The target is an SMI1/KNR4 family protein from Chryseobacterium: MDIQYLKVMKNNPLVGEEENEGITKQQITEMEAFANHKFPDAYREFLYLGGHNNNVTQFSDSSSYLFYQKLRKSVNLVLQEDDFKIEKDFWVVAALDGGQQFDFFFYDEGENPPIYYYCSYLGEFDDNISGEGPGIKKISDSFTKYVEKRIKAHKS

The starting design is a 66-residue helical minibinder: GFSLAFKYTVYKIAKEVSPTLTNKELKDRLRELFDKYKDDFGAKDDEATKERFVQILFELFYRIFN

Predicted structure:
């Protein structure tokens, strides 16, 4: 697979002892079948480089090949409990706090899509959102920038 | 997840952190704020609980500020 969007990951930056471990194109296709969508090209690169294990989403659980179904179930339960509806199809990239925080993209926003962040309690302390309940914020204009930000976040 | 008391405590903490902090400064500040507020949300006063608190809130504030 030619790496076009995620050259920053191809350099295999290490955080402690962790390394990126990718998955095959066939495994990516299996995940797309579960999603009932083709993944954006930038996200397909992410899975090829780190779809089994990655050093990008530190402290968050990734939608890795072994865990993407379980992670999605956790997110769906949180959305049900919060009584919150995301109005179009989306894919969870990574999640934290039992699914109460998660990063995601919409399938209809291109091959290097923006990334959004859901938090069950974001509205209670975000000056740009009402102080009540769950909220969504666009946190990156592209998946490339999202990955770059995640790498920077943990290099202190 | 965390209790309703924790979520209210996060609201207080959000007013005591700043987007001008470096990542290290933010993590250190969150450790201080754990000590300040741990009784408000019934947290055990041990290092594992403190570091989990710091992880969860660092990830939140990093996304809000950046």
């Amino acid at each position: 697979m030619d790496i076009q969007y995620l050259k920053v990951m191809k350099n295999n930056p290490l955080v402690g002892e962790e390394e990126n471990e990718g998955i095959t194109k066939q495994q990516i296709t299996e995940m797309e079948a579960f999603a009932n969508h083709k993944f954006p090209d930038a996200y397909r690169e992410f899975l090829y480089l780190g779809g089994h294990n990655n050093n990008v989403t530190q402290f968050s659980d990734s939608s890795s090949y072994l865990f993407y179904q379980k992670l999605r179930k956790s997110v769906n339960l949180v959305l049900q409990e919060d009584d919150f509806k995301i109005e179009k199809d989306f894919w969870v990239v990574a999640a934290l706090d039992g699914g109460q925080q998660f990063d995601f993209f919409f399938y209809d926003e291109g091959e290097n899509p923006p990334i959004y962040y859901y938090c069950s309690y974001l509205g209670e302390f975000d000056d740009n959102i009402s102080g009540e309940g769950p909220g969504i914020k666009k946190i990156s204009d592209s998946f490339t920038k999202y990955v770059e930000k995640r790498i920077k976040a943990h290099k202190s | 997840g965390f209790s309703l008391a924790f979520k209210y405590t996060v609201y207080k903490i959000a007013k005591e952190v700043s987007p001008t902090l470096t990542n290290k400064e933010l993590k250190d500040r969150l450790r201080e704020l754990f000590d300040k507020y741990k009784d408000d949300f019934g947290a055990k006063d041990d290092e594992a609980t403190k570091e989990r608190f710091v992880q969860i809130l660092f990830e939140l504030f990093y996304r809000i500020f950046n």

The site combines hydrophobic target residues (F59, L96, Y117, Y121, L122, F125, I139, A153) with charged ones (D97, D103, D127, K149, R150). The binder meets it mainly through helix 3, with helix 1 alongside target Y121 and F125. None of these binders has been made or tested, so every structure and binding effect is a prediction.

## Round 1: K24A

Binder K24, in helix 2, has no consistent contact with the target. The predicted outcome for K24A, compared with the starting design, is a wash. Residue 24 gains a backbone-to-backbone hydrogen bond with target S156, with no evident benefit. The start remains the running best.

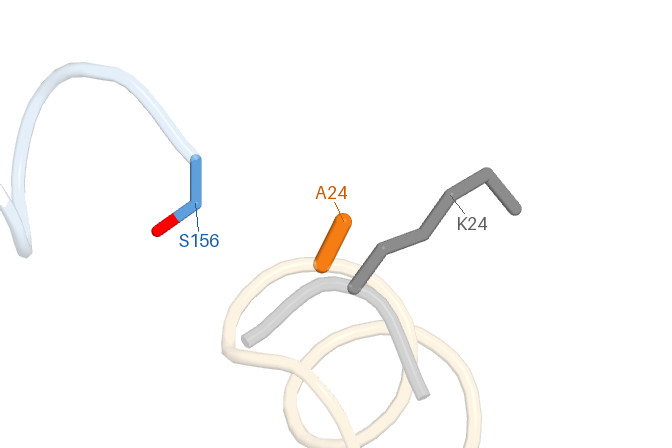
Binder swap K24A beside target S156, with the old side chain gray, the new one orange and the target blue. These views use one predicted model apiece and draw its polar contacts as dashes; some don't hold up in repeat predictions, and the text doesn't count them.

## Round 2: I56H+E59K+R63Y

In helix 3, I56 touches target D97 and hydrogen-bonds through its backbone to Q101. Binder E59 contacts target L96 and H154 and forms a salt bridge with R150, while R63 pairs with target D103 and lies against Y117 and I139.

The variant looks like a far worse binder in the model and is dropped. No reliable bound arrangement emerges. Removing both salt bridges and putting lysine near target R150 could explain this, but the swaps cannot be separated.

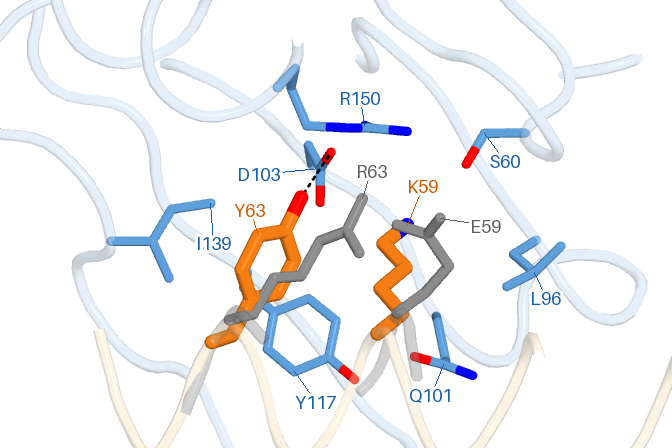
Binder R63Y and E59K among target residues including L96, D103, Y117 and R150.

## Round 3: E59W+L60Y+Y62K

Binder E59 forms a salt bridge with target R150, L60 sits against target Y117, Y121 and F125, and Y62 contacts target K149 and A153. The variant shows sharply reduced predicted binding and is discarded.

W59 touches target L96, R150 and A153 but cannot form the salt bridge. Y60 trades target Y117 for C119, and K62 makes no lasting contact, perhaps repelled by target K149 and R150. Any of these could contribute.

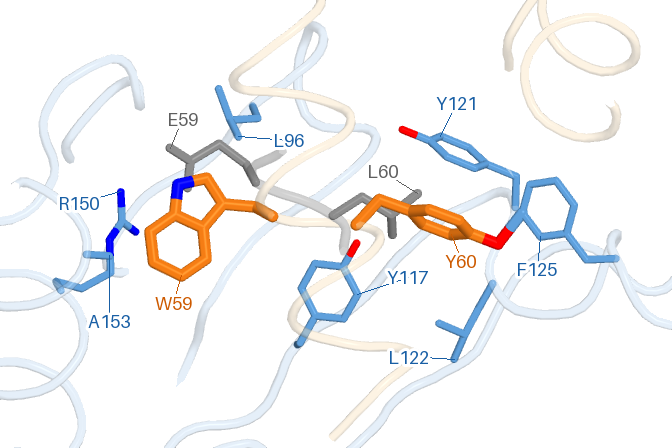
Binder L60Y and E59W with target residues including L96, Y121, F125 and R150.

## Round 4: K7L+Y11W+Q55E

In helix 1, K7 hydrogen-bonds to target Q100 and touches Y121, while Y11 only grazes target E124 and F125. In helix 3, Q55 rests on target F59. The variant is predicted to bind more avidly and becomes the running best.

L7 keeps target Y121 but loses the hydrogen bond, W11 settles against target F125, and E55 stays on target F59. Better hydrophobic coverage of the aromatic patch is a plausible reason, though no single swap can take the credit.

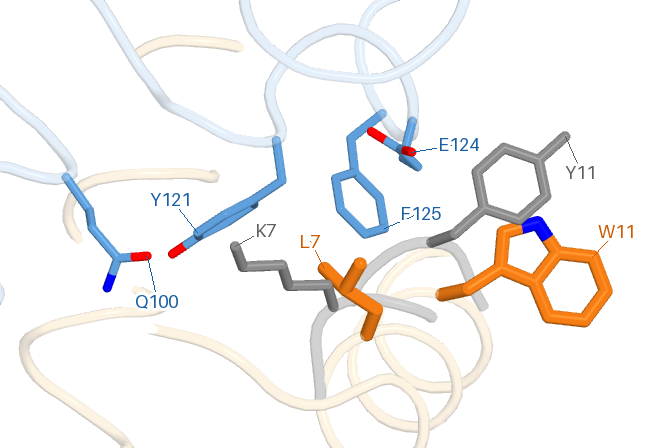
Binder Y11W and K7L with target Q100, Y121, E124 and F125.

## Round 5: V17K

Binder V17, in helix 1, has no regular partner on the target. Predicted binding after V17K improves, so the swap is carried forward. K17 has no partner either, and binder I56 loses a contact with target L96. The contacts do not explain the gain.

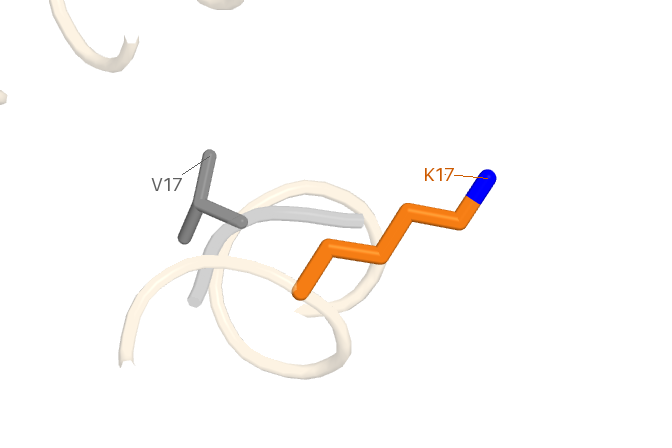
Binder V17K, with the old binder laid onto the new pose and no target residue near enough to draw.

## Round 6: N23Q

Binder N23, in helix 2, hydrogen-bonds to target S156 and the backbone of A153. The computed verdict on N23Q is probable impairment, so N23 stays. Glutamine still touches both residues but loses the hydrogen bonds, presumably because its extra methylene puts the amide out of position.

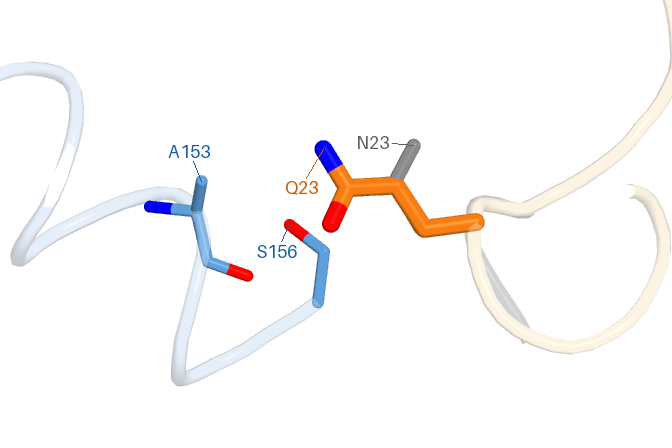
Binder N23Q with target A153 and S156.

## Round 7: L7R+K15R+K24W

Binder L7 now touches target F125, K15 pairs with target D127, and K24 only brushes target S156. Against the running best, the predicted outcome is a wash, and nothing is kept.

R7 adds a salt bridge to target D97 and a hydrogen bond to Y121 while still touching F125. R15 preserves its ion pair, and W24 remains marginal. The cost of stripping water from the new polar contacts may cancel their benefit.

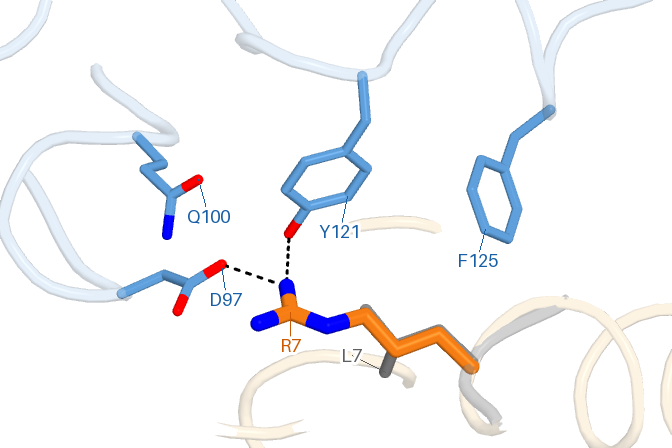
Binder L7R with target D97, Q100, Y121 and F125.

## Round 8: E55V

Binder E55 lies against target F59. In the model, E55V looks like neither a better nor a worse binder, so E55 stays. Valine keeps that contact, although other binder residues lose theirs with target F59. The charge at position 55 seems dispensable.

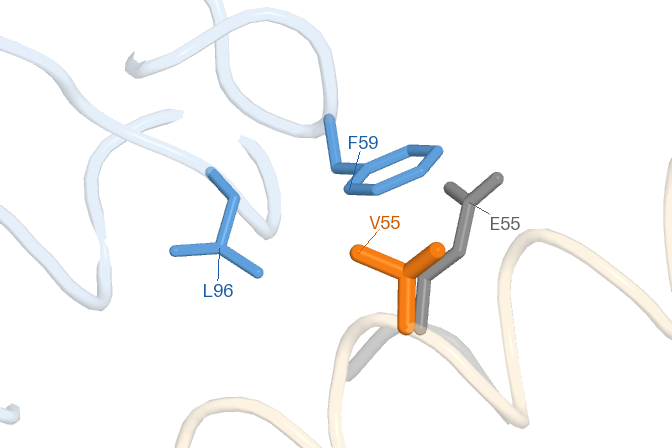
Binder E55V with target F59 and L96.

## Round 9: E59D

Binder E59 touches target F59 and L96 and forms the salt bridge with R150. E59D shows greatly reduced predicted binding and is rejected.

D59 retains only the contact with target L96, and new hydrogen bonds from binder K24 and K27 do not compensate. Aspartate has the same charge but is one methylene shorter, so it probably cannot reach target R150.

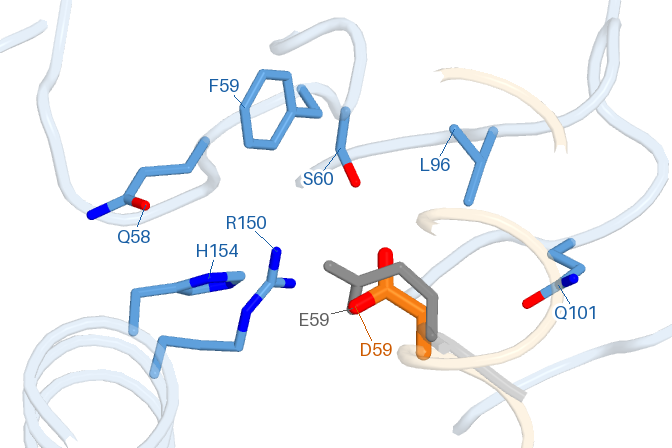
Binder E59D among target residues including F59, L96, R150 and H154.

## Round 10: L60I

Binder L60 nestles against target Y117, Y121 and F125. L60I is predicted to bind less avidly than the running best, so leucine stays.

I60 trades target Y117 for Q101, and binder L7 loses target F125 as binder L4 gains it. Branching closer to the backbone may fit this pocket less well. The Y117 contact alone is a doubtful explanation, since it also disappears in round 7 without a net penalty.

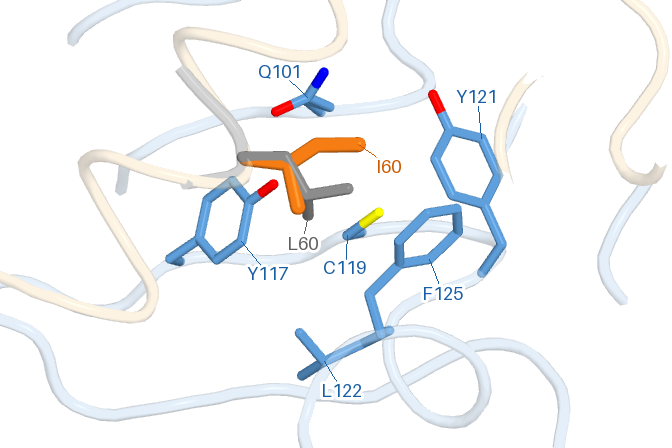
Binder L60I among target residues including Q101, Y117, Y121 and F125.

## Round 11: R63D

Binder R63 pairs with target D103 and lies along Y117 and I139, but sits close to the like-charged R150. Predicted binding after R63D deteriorates, and arginine is retained.

D63 keeps the Y117 and I139 contacts and gains a salt bridge to target R150 and a backbone hydrogen bond to K137. However, it now puts a negative charge beside target D103, which suggests that D103 is the more important charge to complement.

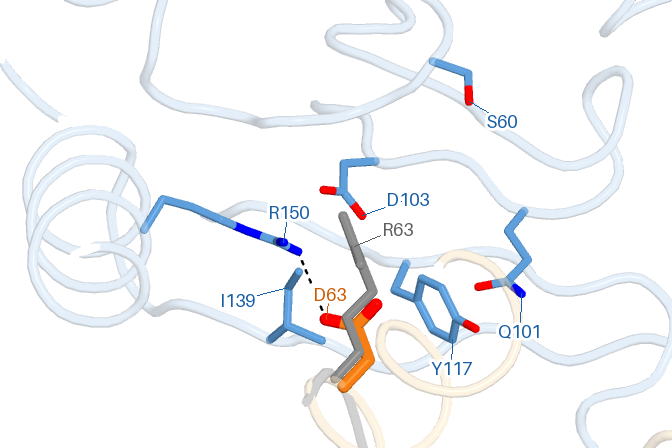
Binder R63D among target residues including D103, Y117, I139 and R150.

## Round 12: Y62F

Binder Y62 touches target A153 and hydrogen-bonds to the backbone of K149. The computed verdict on Y62F is probable improvement, making it the running best.

F62 gives up the hydrogen bond and lies against target K149, R150 and A153. Without the hydroxyl, the ring may settle more closely onto the alanine and the hydrocarbon stems of the two basic side chains.

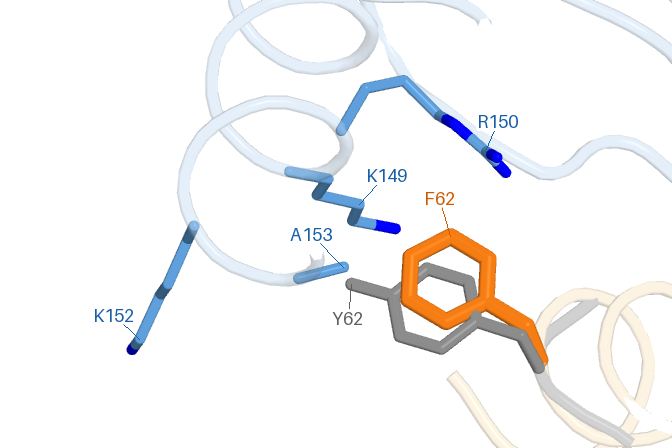
Binder Y62F with target K149, R150, K152 and A153.

## Round 13: I64Q

Binder I64, near the end of helix 3, contacts target L122, F125 and D126. The predicted outcome for I64Q is a large loss, so I64 stays. Glutamine hydrogen-bonds to the backbone of target F125 and still touches D126, but loses the hydrophobic contacts with L122 and F125. A polar amide appears to be a poor substitute there.

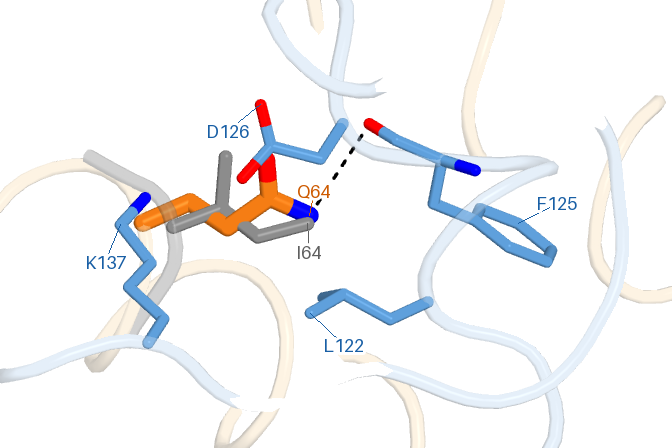
Binder I64Q with target L122, F125, D126 and K137.

## Round 14: I56Y+E59D+N66V

Binder I56 contacts target D97 and Q101, E59 contacts target L96 and R150, and the terminal N66 makes a backbone hydrogen bond with target K149. The variant looks like a far worse binder in the model and is set aside.

Its position on the target is too uncertain to interpret. E59D alone brings a large predicted loss in round 9, so this says little about the other swaps.

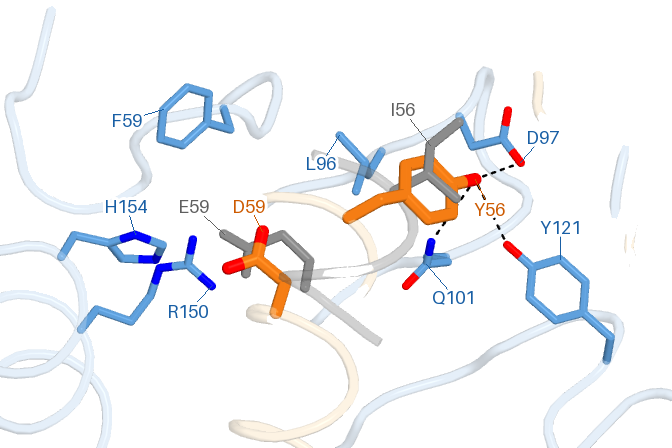
Binder I56Y and E59D among target residues including L96, D97, Q101 and R150.

## Round 15: F58Y

Binder F58, in helix 3, has no persistent target contact at this point. F58Y shows essentially unchanged predicted binding and is not adopted. Tyrosine reaches target F59, but that contact seems to add little.

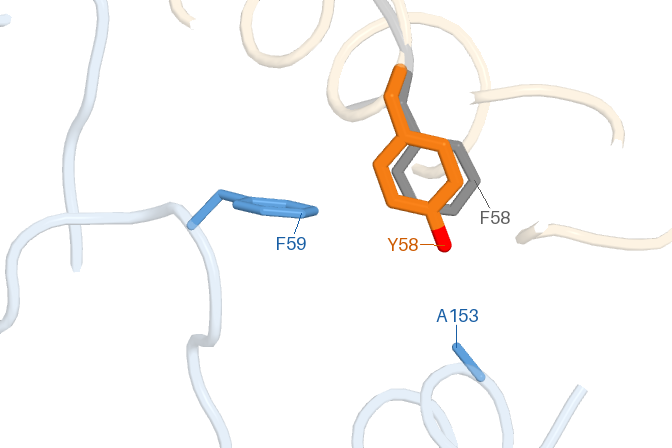
Binder F58Y with target F59 and A153.

## Round 16: L4I

Binder L4, early in helix 1, touches target Y121 and E124. L4I is expected to bind about as well as the running best, which stays unchanged. Isoleucine keeps both contacts and adds target F125, so this spot appears to accept either shape.

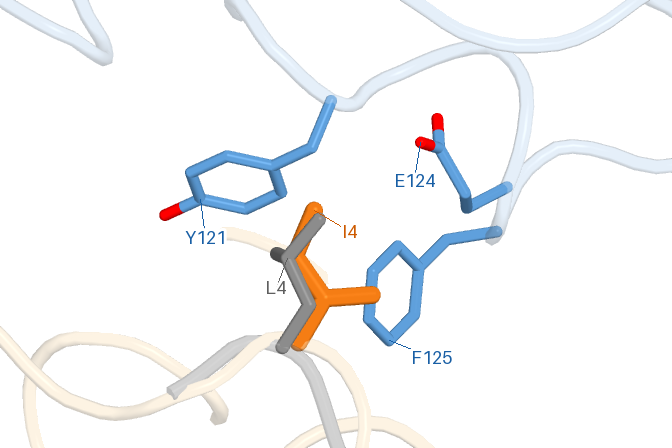
Binder L4I with target Y121, E124 and F125.

## The final design

The best design overall comes from round 12 and carries K7L+Y11W+V17K+Q55E+Y62F: GFSLAFLYTVWKIAKEKSPTLTNKELKDRLRELFDKYKDDFGAKDDEATKERFVEILFELFFRIFN

It is predicted to bind far better than the start, and its interface is modelled with confidence.

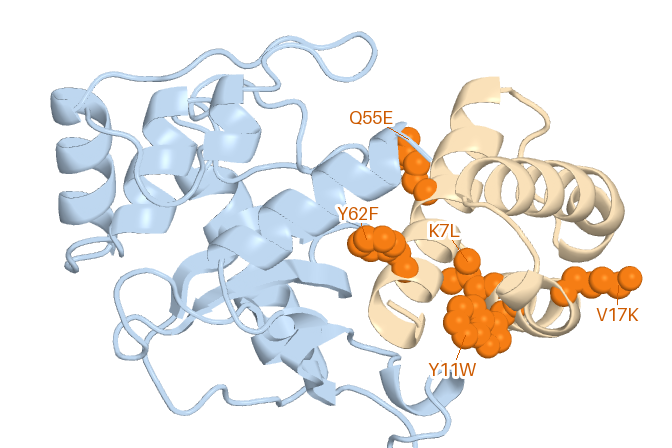
The final complex, with the target pale blue, the binder pale orange and the side chains that differ from the start as orange spheres.

## What this target wants

The predictions favor an interface carried by helix 3. Binder position 59 does best with glutamate, long enough to reach target R150, and position 63 with arginine facing target D103. Leucine at 60 and isoleucine at 64 suit the hydrophobic patch around target F125, while phenylalanine at 62 suits target K149, R150 and A153.

In support, binder L4, L7, Y8 and W11 cover the area around target Y121 and F125, K15 pairs with target D127, and N23 hydrogen-bonds to the backbone of target A153. Lysine at 17 is favored for unclear reasons. Binder positions 4, 24, 55 and 58 tolerate the alternatives tried.

The predictions argue against shortening binder E59, lengthening N23, reversing the charge of R63, moving the branch of L60 or making I64 polar. A new hydrogen bond or salt bridge is no reason to keep a swap if it costs a well-placed charge or hydrophobic contact.